A nanobody against a bacterial DUF6883 domain

The surface covered by this nanobody combines a stretch of β-strands, the loops beside them and a helical edge, and it mixes aromatic side chains with charged ones. It belongs to a bacterial DUF6883 domain-containing protein, of which the sequence here may be a single domain. All structures and binding effects described are model predictions, with no laboratory measurement behind them.

Target sequence: MNRLPNAYLAVVDESKVNAYLLSESHPAGRAKAAFFRRHGFRVAAWEVLRDALIVHGRTADVVSTIETPFGTKYILEGTLAAPDGRSPRLRTVWFVTTGETSLRLVTAYPAVGGEK

Starting nanobody: QVQLQESGGGLVQAGGSLRLSCAASGYTLSDLLSGWYRQAPGKEREFVAAISTGGSTNYADSVKGRFTISRDNAKNTVYLQMNSLKPEDTAVYYCAALSLRYGMRLYWGQGTQVTVSS

Computed backbone of the complex, before any changes:
Amino acid sequence: MNRLPNAYLAVVDESKVNAYLLSESHPAGRAKAAFFRRHGFRVAAWEVLRDALIVHGRTADVVSTIETPFGTKYILEGTLAAPDGRSPRLRTVWFVTTGETSLRLVTAYPAVGGEK
Amino acid sequence: QVQLQESGGGLVQAGGSLRLSCAASGYTLSDLLSGWYRQAPGKEREFVAAISTGGSTNYADSVKGRFTISRDNAKNTVYLQMNSLKPEDTAVYYCAALSLRYGMRLYWGQGTQVTVSS
């Protein structure tokens, strides 16, 4: 198993959820918001998406590790437990700053062609 | 569109001090991971110092105790105070910023030369 290092320190800020991943107005987030809302995630209960993403961070496989000037980027792939009772496959991207241990969610998106 | 402009480089005697500035436009620096990197001739760009959105600082071992990174939110500027300079600190110093708000966006300045003479 190739797991996210220090996954118990994963953090998902409310603004990441409400201002980006569930935002209908933001150009970079709009398609993501459509996906998550289709699966039952809502701004009024943003904590449900936060908790599902944290579980994804703790249980999904690391499929890519990329060193950057400010730290390490991890790309994970695995299932997302959704309110509609489905478990779509999702990629999440996490970042840890050099010299720190806290992992912050950067983005999340459906695993397009996940079996491809 | 984020633009980063460095200033404050120059020639200084060993043991001296310089303060580098990086002014940002197009984005609020307090919302970014900000930092300084340097590149000496023939070497790869290396980490010097970083300051997080919450103000936590991190330094390369080679500069700890001599360099201090700080941020002035009113001026939208990040600083690198460099004390006890050594000839091995000679390099082009680059300001860098990373946004994690809507995905991941990395920005670099054009660089400012620091030369430390013995």
């Amino acid at each position: 198993m190739n797991r996210l290092p220090n996954a118990y320190l994963a953090v998902v800020d409310e603004s990441k959820v409400n201002a980006y991943l569930l935002s209908e107005s933001h150009p970079a987030g709009r398609a993501k918001a459509a996906f998550f809302r289709r699966h039952g995630f809502r701004v009024a209960a943003w904590e449900v998406l936060r908790d599902a993403l944290i579980v994804h961070g703790r249980t999904a496989d690391v499929v890519s590790t990329i060193e950057t000037p400010f730290g390490t980027k991890y790309i994970l792939e695995g299932t997302l437990a959704a309110p509609d009772g489905r478990s779509p496959r999702l990629r999440t991207v996490w970042f840890v700053t050099t010299g720190e241990t806290s992992l912050r969610l950067v983005t999340a998106y459906p695993a397009v062609g996940g079996e491809k | 569109q984020v633009q980063l402009q460095e200033s404050g480089g120059g020639l200084v005697q060993a043991g001296g001090s310089l303060r580098l500035s990086c002014a940002a436009s197009g984005y609020t620096l307090s919302d970014l991971l900000s930092g300084w990197y340097r590149q000496a001739p023939g070497k790869e760009r290396e980490f010097v110092a970083a300051i997080s959105t919450g103000g936590s600082t991190n330094y390369a071992d080679s500069v700890k105790g001599r360099f201090t990174i700080s941020r002035d939110n009113a001026k939208n500027t990040v600083y690198l105070q460099m004390n006890s300079l050594k000839p091995e600190d000679t390099a082009v110093y680059y300001c860098a910023a990373l946004s994690l708000r809507y995905g991941m966006r990395l920005y670099w300045g054009q660089g400012t030369q620091v030369t430390v003479s013995s």

Residues are numbered sequentially along each chain, without an antibody numbering scheme. At the start, binder L33, A50, A96, L98, L100, M104 and L106 gather around target F70 and F95. The backbone of the binder's CDR3 loop hydrogen-bonds to target K16, and binder Y102 lies against target Y20 and H26. Each candidate makes one mutation in the working design, the best so far, and is compared with it.

The first candidate carries L100F, in CDR3, where leucine rests on target F95 and V106 and bonds through its backbone to K16. It ranks lower and is set aside. The phenylalanine keeps F95 and K16 but trades V106 for target R104, while a neighbouring backbone bond to K16 moves from binder R101 to G103. The larger ring probably displaces the loop.

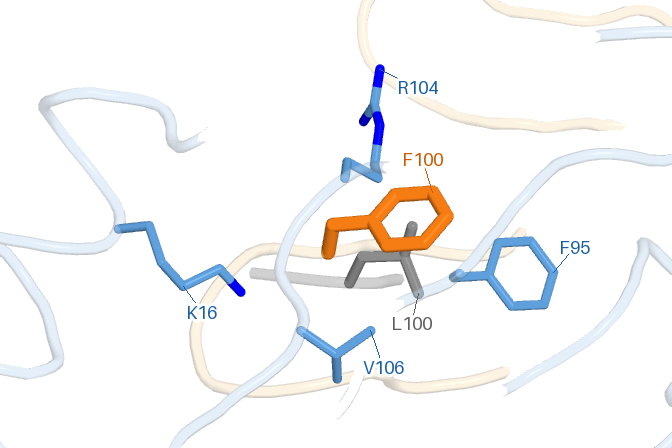
L100F beside target K16, F95, R104 and V106, with the old side chain gray, the new one orange and target residues blue. Throughout, dashed lines are the polar contacts of just the one model drawn; the description keeps to bonds found in a majority of the models.

G54R changes a CDR2 glycine that has no consistent contact with the target. The candidate ranks higher and becomes the working design. The arginine only grazes target E100, so the gain may reflect a loose attraction between opposite charges.

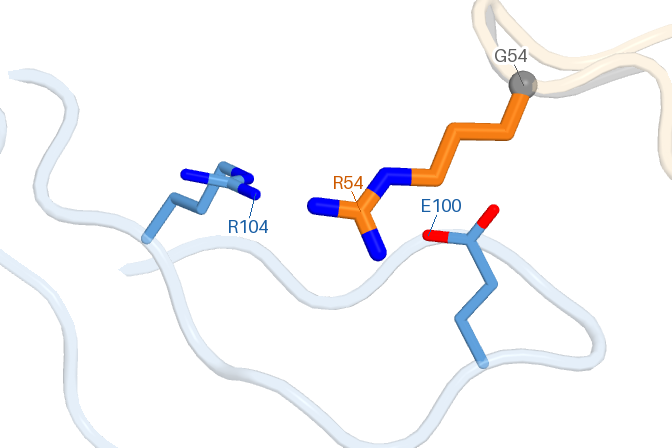
G54R with target E100 and R104, the old binder superimposed on the new pose.

L100F is now tried with R54 present, the leucine touching target F95 and bonding through its backbone to K16. The result ranks far lower. The nanobody cannot be placed reliably on the target, so there are no new contacts to interpret, although excess bulk is a plausible cause.

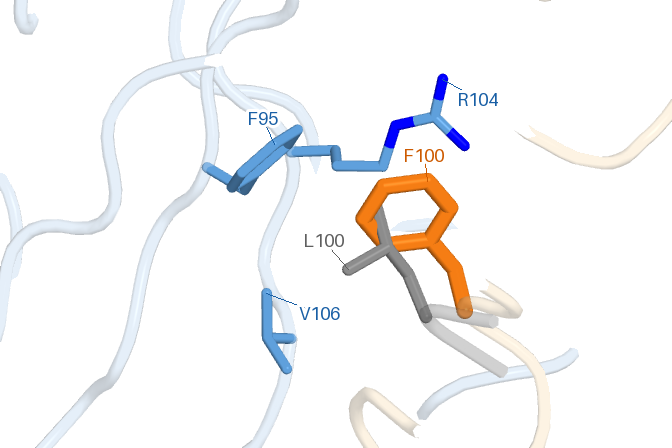
L100F with target F95, R104 and V106.

In CDR3, M104E replaces a methionine lying across target K73, F95 and V106. This candidate ranks higher, and the mutation is carried forward. The glutamate gives up F95 and V106 but stays against K73 and forms a salt bridge with it. Elsewhere, binder N58 gains a hydrogen bond to the backbone of target P69, and binder A96 leaves target F70. The new polar interactions may make up for the lost nonpolar contact.

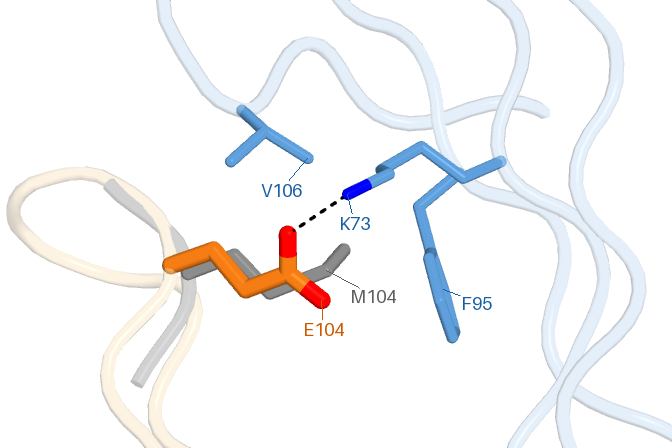
M104E with target K73, F95 and V106.

With R54 and E104 in place, L100F again replaces a leucine that contacts target F95 and V106 and bonds to K16. It ranks far lower, and no dependable binding arrangement emerges. The same direction in three backgrounds suggests that the ring itself fits poorly.

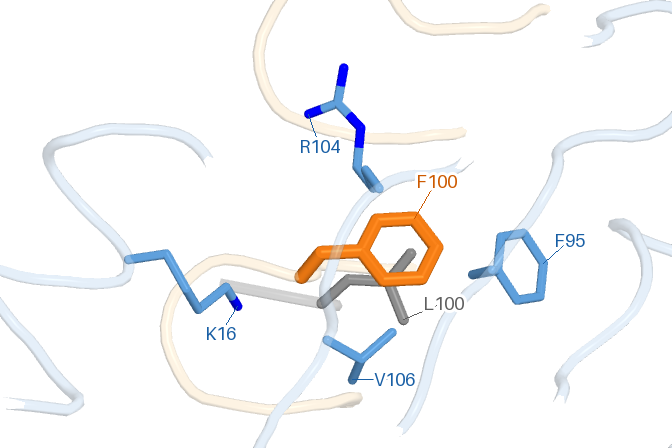
L100F with target K16, F95, R104 and V106.

S52M alters the CDR2 serine that hydrogen-bonds to target E100. The candidate ranks lower, so serine stays. Methionine reaches target F70, T97 and T98 but loses the hydrogen bond, which is apparently worth more here than the added contact.

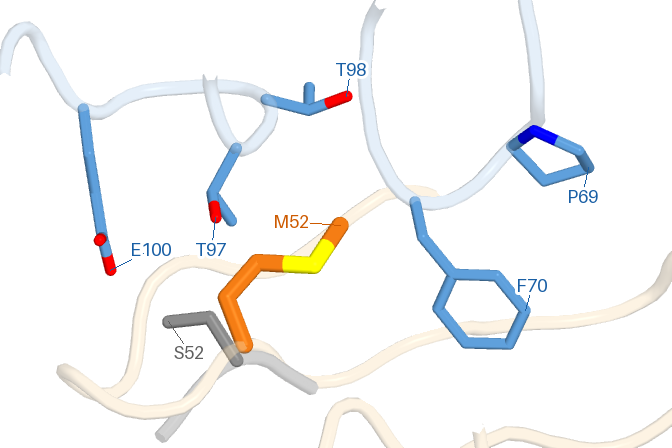
S52M with target P69, F70, T97, T98 and E100.

In CDR1, S34P replaces a serine in marginal contact with target F70. Ranking higher, this candidate becomes the working design. Proline makes equally little contact, but binder L106 now settles against F70, recovering a contact seen at the start. Because proline restricts the backbone, the benefit may come indirectly, through the positioning of nearby residues.

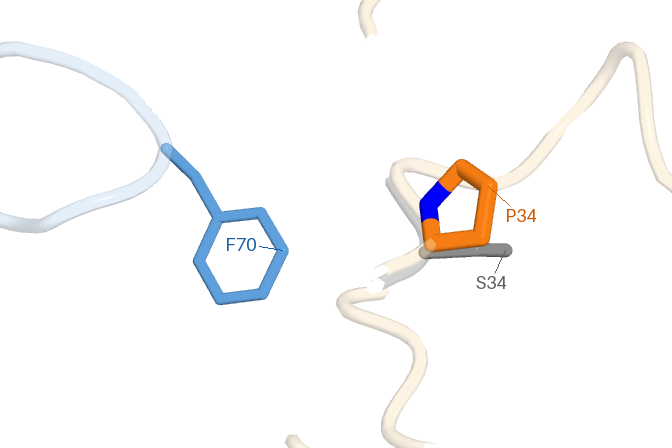
S34P with target F70.

S56N changes a CDR2 serine that brushes target T98 and G99. The ranking is essentially unchanged, and serine is retained. Asparagine sits more closely against G99, but that contact seems to add little.

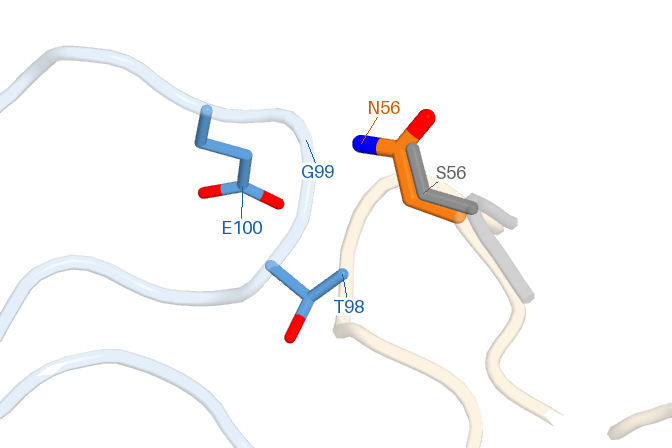
S56N with target T98, G99 and E100.

Also in CDR2, T53R replaces a threonine that lightly touches target E100. The candidate ranks about level with the working design and is not adopted. The arginine lies near target R104, where repulsion between like charges may cancel any attraction to E100. The value of a positive charge in this loop thus seems to depend on its exact position.

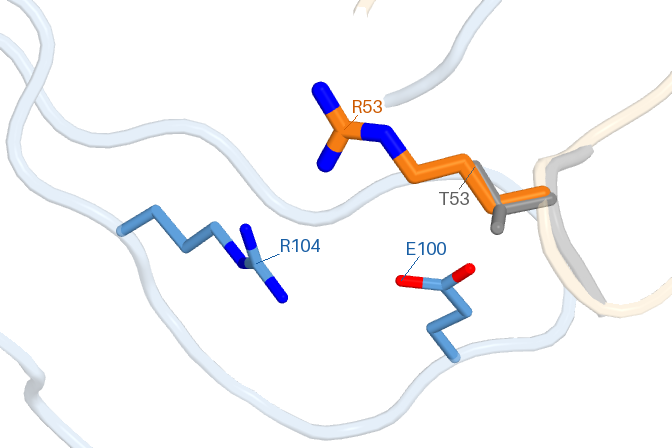
T53R with target E100 and R104.

L100G removes the CDR3 side chain that covers target F95 and V106, at a residue whose backbone bonds to K16. This ranks far lower, and the docking becomes uncertain. Glycine presumably leaves the nonpolar patch uncovered and loosens the loop.

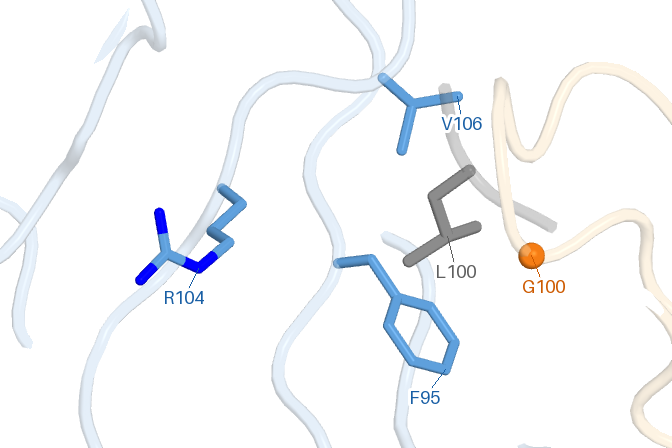
L100G with target F95, R104 and V106.

Y102H changes the CDR3 tyrosine that now lies against target A19, Y20 and H26. The histidine version ranks lower. It keeps Y20 and H26, and even hydrogen-bonds to H26, but no longer reaches A19. The new bond probably does not compensate for a smaller, more polar ring.

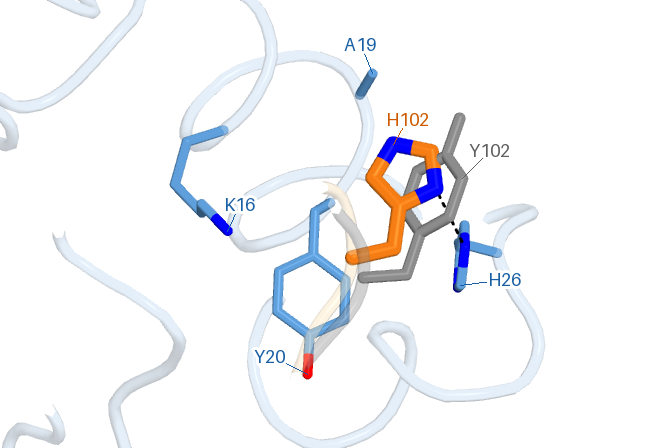
Y102H with target K16, A19, Y20 and H26.

Next along CDR3, G103S adds a side chain where glycine skims target K16, Y20, V106 and T107. The candidate ranks far lower. Serine keeps only faint contact with Y20 and V106, while binder Y102 gains a backbone bond to target K16 and loses target A19. The loop may need glycine's small size or backbone freedom to lie close to this surface.

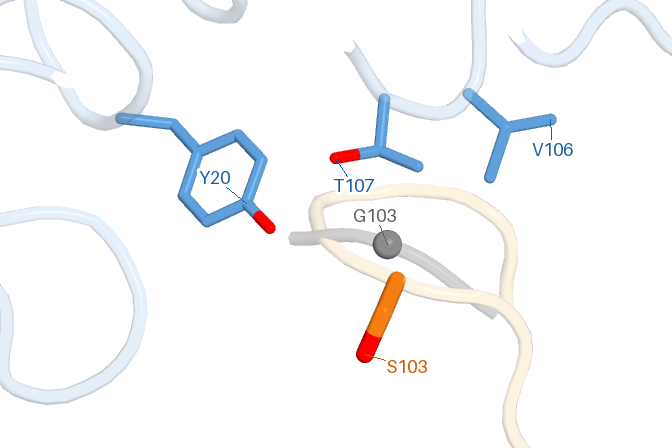
G103S with target Y20, V106 and T107.

E104M returns the original methionine to CDR3 in place of the glutamate paired with target K73. The two versions rank about the same, and E104 stays. Methionine again contacts target K73, F95 and V106, while binder Y102 loses target A19. In this background, which includes P34, the salt bridge and the broader nonpolar contact appear comparable, so glutamate's earlier advantage may depend on context.

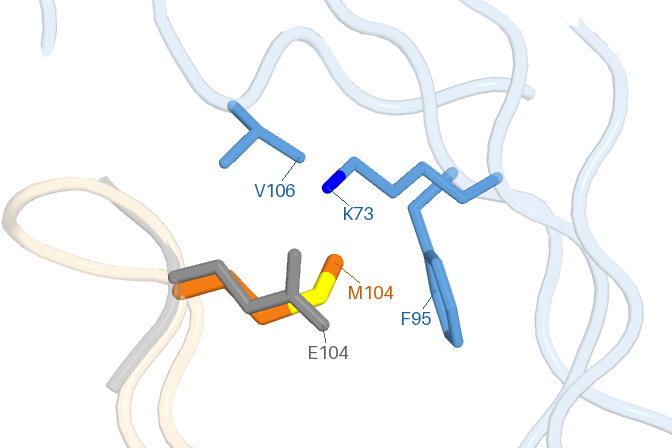
E104M with target K73, F95 and V106.

G103A puts a methyl group on the CDR3 glycine close to target K16, Y20, V106 and T107. It ranks lower. Alanine presses against Y20, and binder Y102 again gains a backbone bond to K16. Even a small side chain seems to shift the loop, though a methyl is tolerated better than serine's polar group.

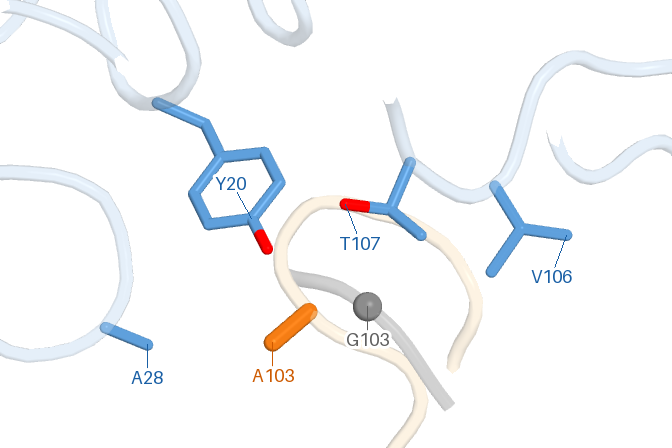
G103A with target Y20, A28, V106 and T107.

Y102V exchanges the CDR3 ring that spans target A19, Y20 and H26 for a short, branched side chain. The result ranks far lower. Valine touches Y20 and H26 but misses A19. Histidine also misses A19 at less cost, which suggests that a broad aromatic face matters beyond that one contact.

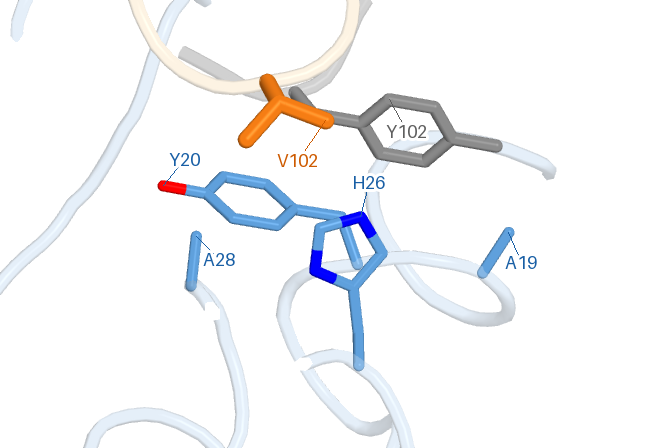
Y102V with target A19, Y20, H26 and A28.

L106N replaces the CDR3 leucine resting on target F70. This candidate ranks far lower and yields no trustworthy placement. A polar amide is probably a poor substitute for leucine against a phenyl ring.

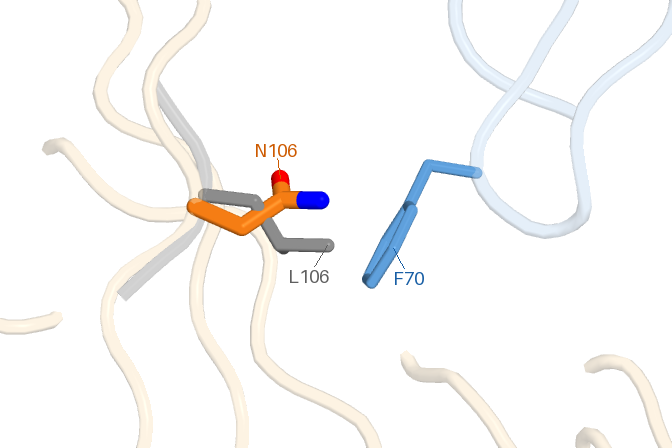
L106N with target F70, the variant superimposed on the earlier design's pose.

S52D puts an acid in place of the CDR2 serine bonded to target E100. Aspartate ranks far lower than serine. It loses the bond and only brushes target T97 and T98. Methionine also forfeits that bond, and repulsion from E100 may explain the larger penalty here.

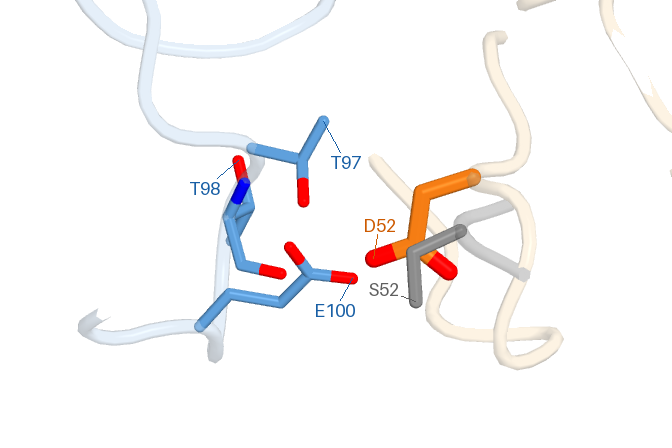
S52D with target T97, T98 and E100.

N58D changes the CDR2 asparagine that hydrogen-bonds to the backbone of target P69. The candidate ranks far lower, with its position on the target unresolved. A likely reason is that aspartate, despite its similar shape, cannot donate a hydrogen bond to the proline's carbonyl oxygen.

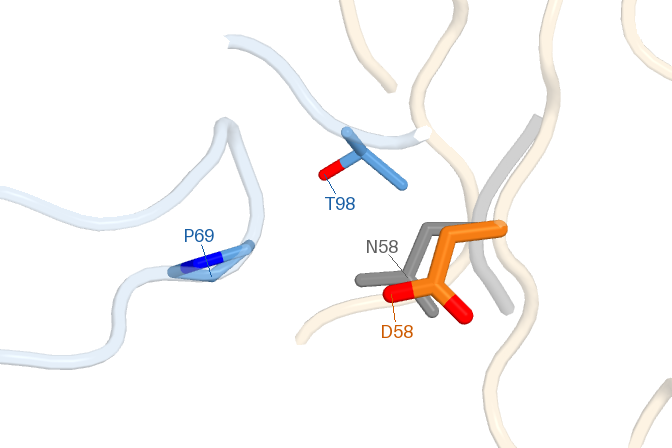
N58D with target P69 and T98.

The best design overall carries S34P, G54R and M104E. It ranks far higher than the starting nanobody, and its interface is predicted with confidence.

Final nanobody: QVQLQESGGGLVQAGGSLRLSCAASGYTLSDLLPGWYRQAPGKEREFVAAISTRGSTNYADSVKGRFTISRDNAKNTVYLQMNSLKPEDTAVYYCAALSLRYGERLYWGQGTQVTVSS

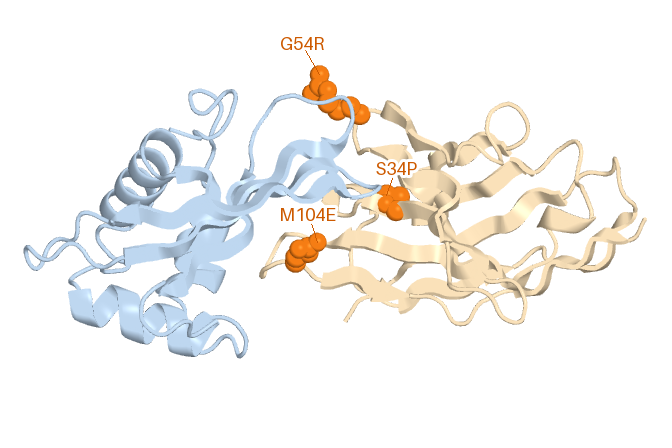
The whole final complex, with the target pale blue, the binder pale orange and the side chains changed by S34P, G54R and M104E as orange spheres.

Against this target, the predictions favor a nonpolar centre over target F70, F95 and V106, supplied by binder L33, Y37, A50, L98, L100 and L106. Among these, mutations test only 100 and 106, and leucine is preferred at both. At the helical edge, they favor backbone bonds from binder L100 and R101 to target K16, a large aromatic residue at binder 102 against target A19, Y20 and H26, and glycine at binder 103.

Around that centre, the favored binder has a small hydrogen-bond donor at 52 and arginine at 54, both facing target E100, and an amide at 58 for the backbone of target P69. Proline is favored at binder 34, probably for its effect on shape, while binder 104 accepts either glutamate or methionine beside target K73. The binder changes to avoid, by these predictions, are acids at 52 or 58, methionine at 52, phenylalanine or glycine at 100, smaller residues at 102, added side chains at 103 and a polar residue at 106.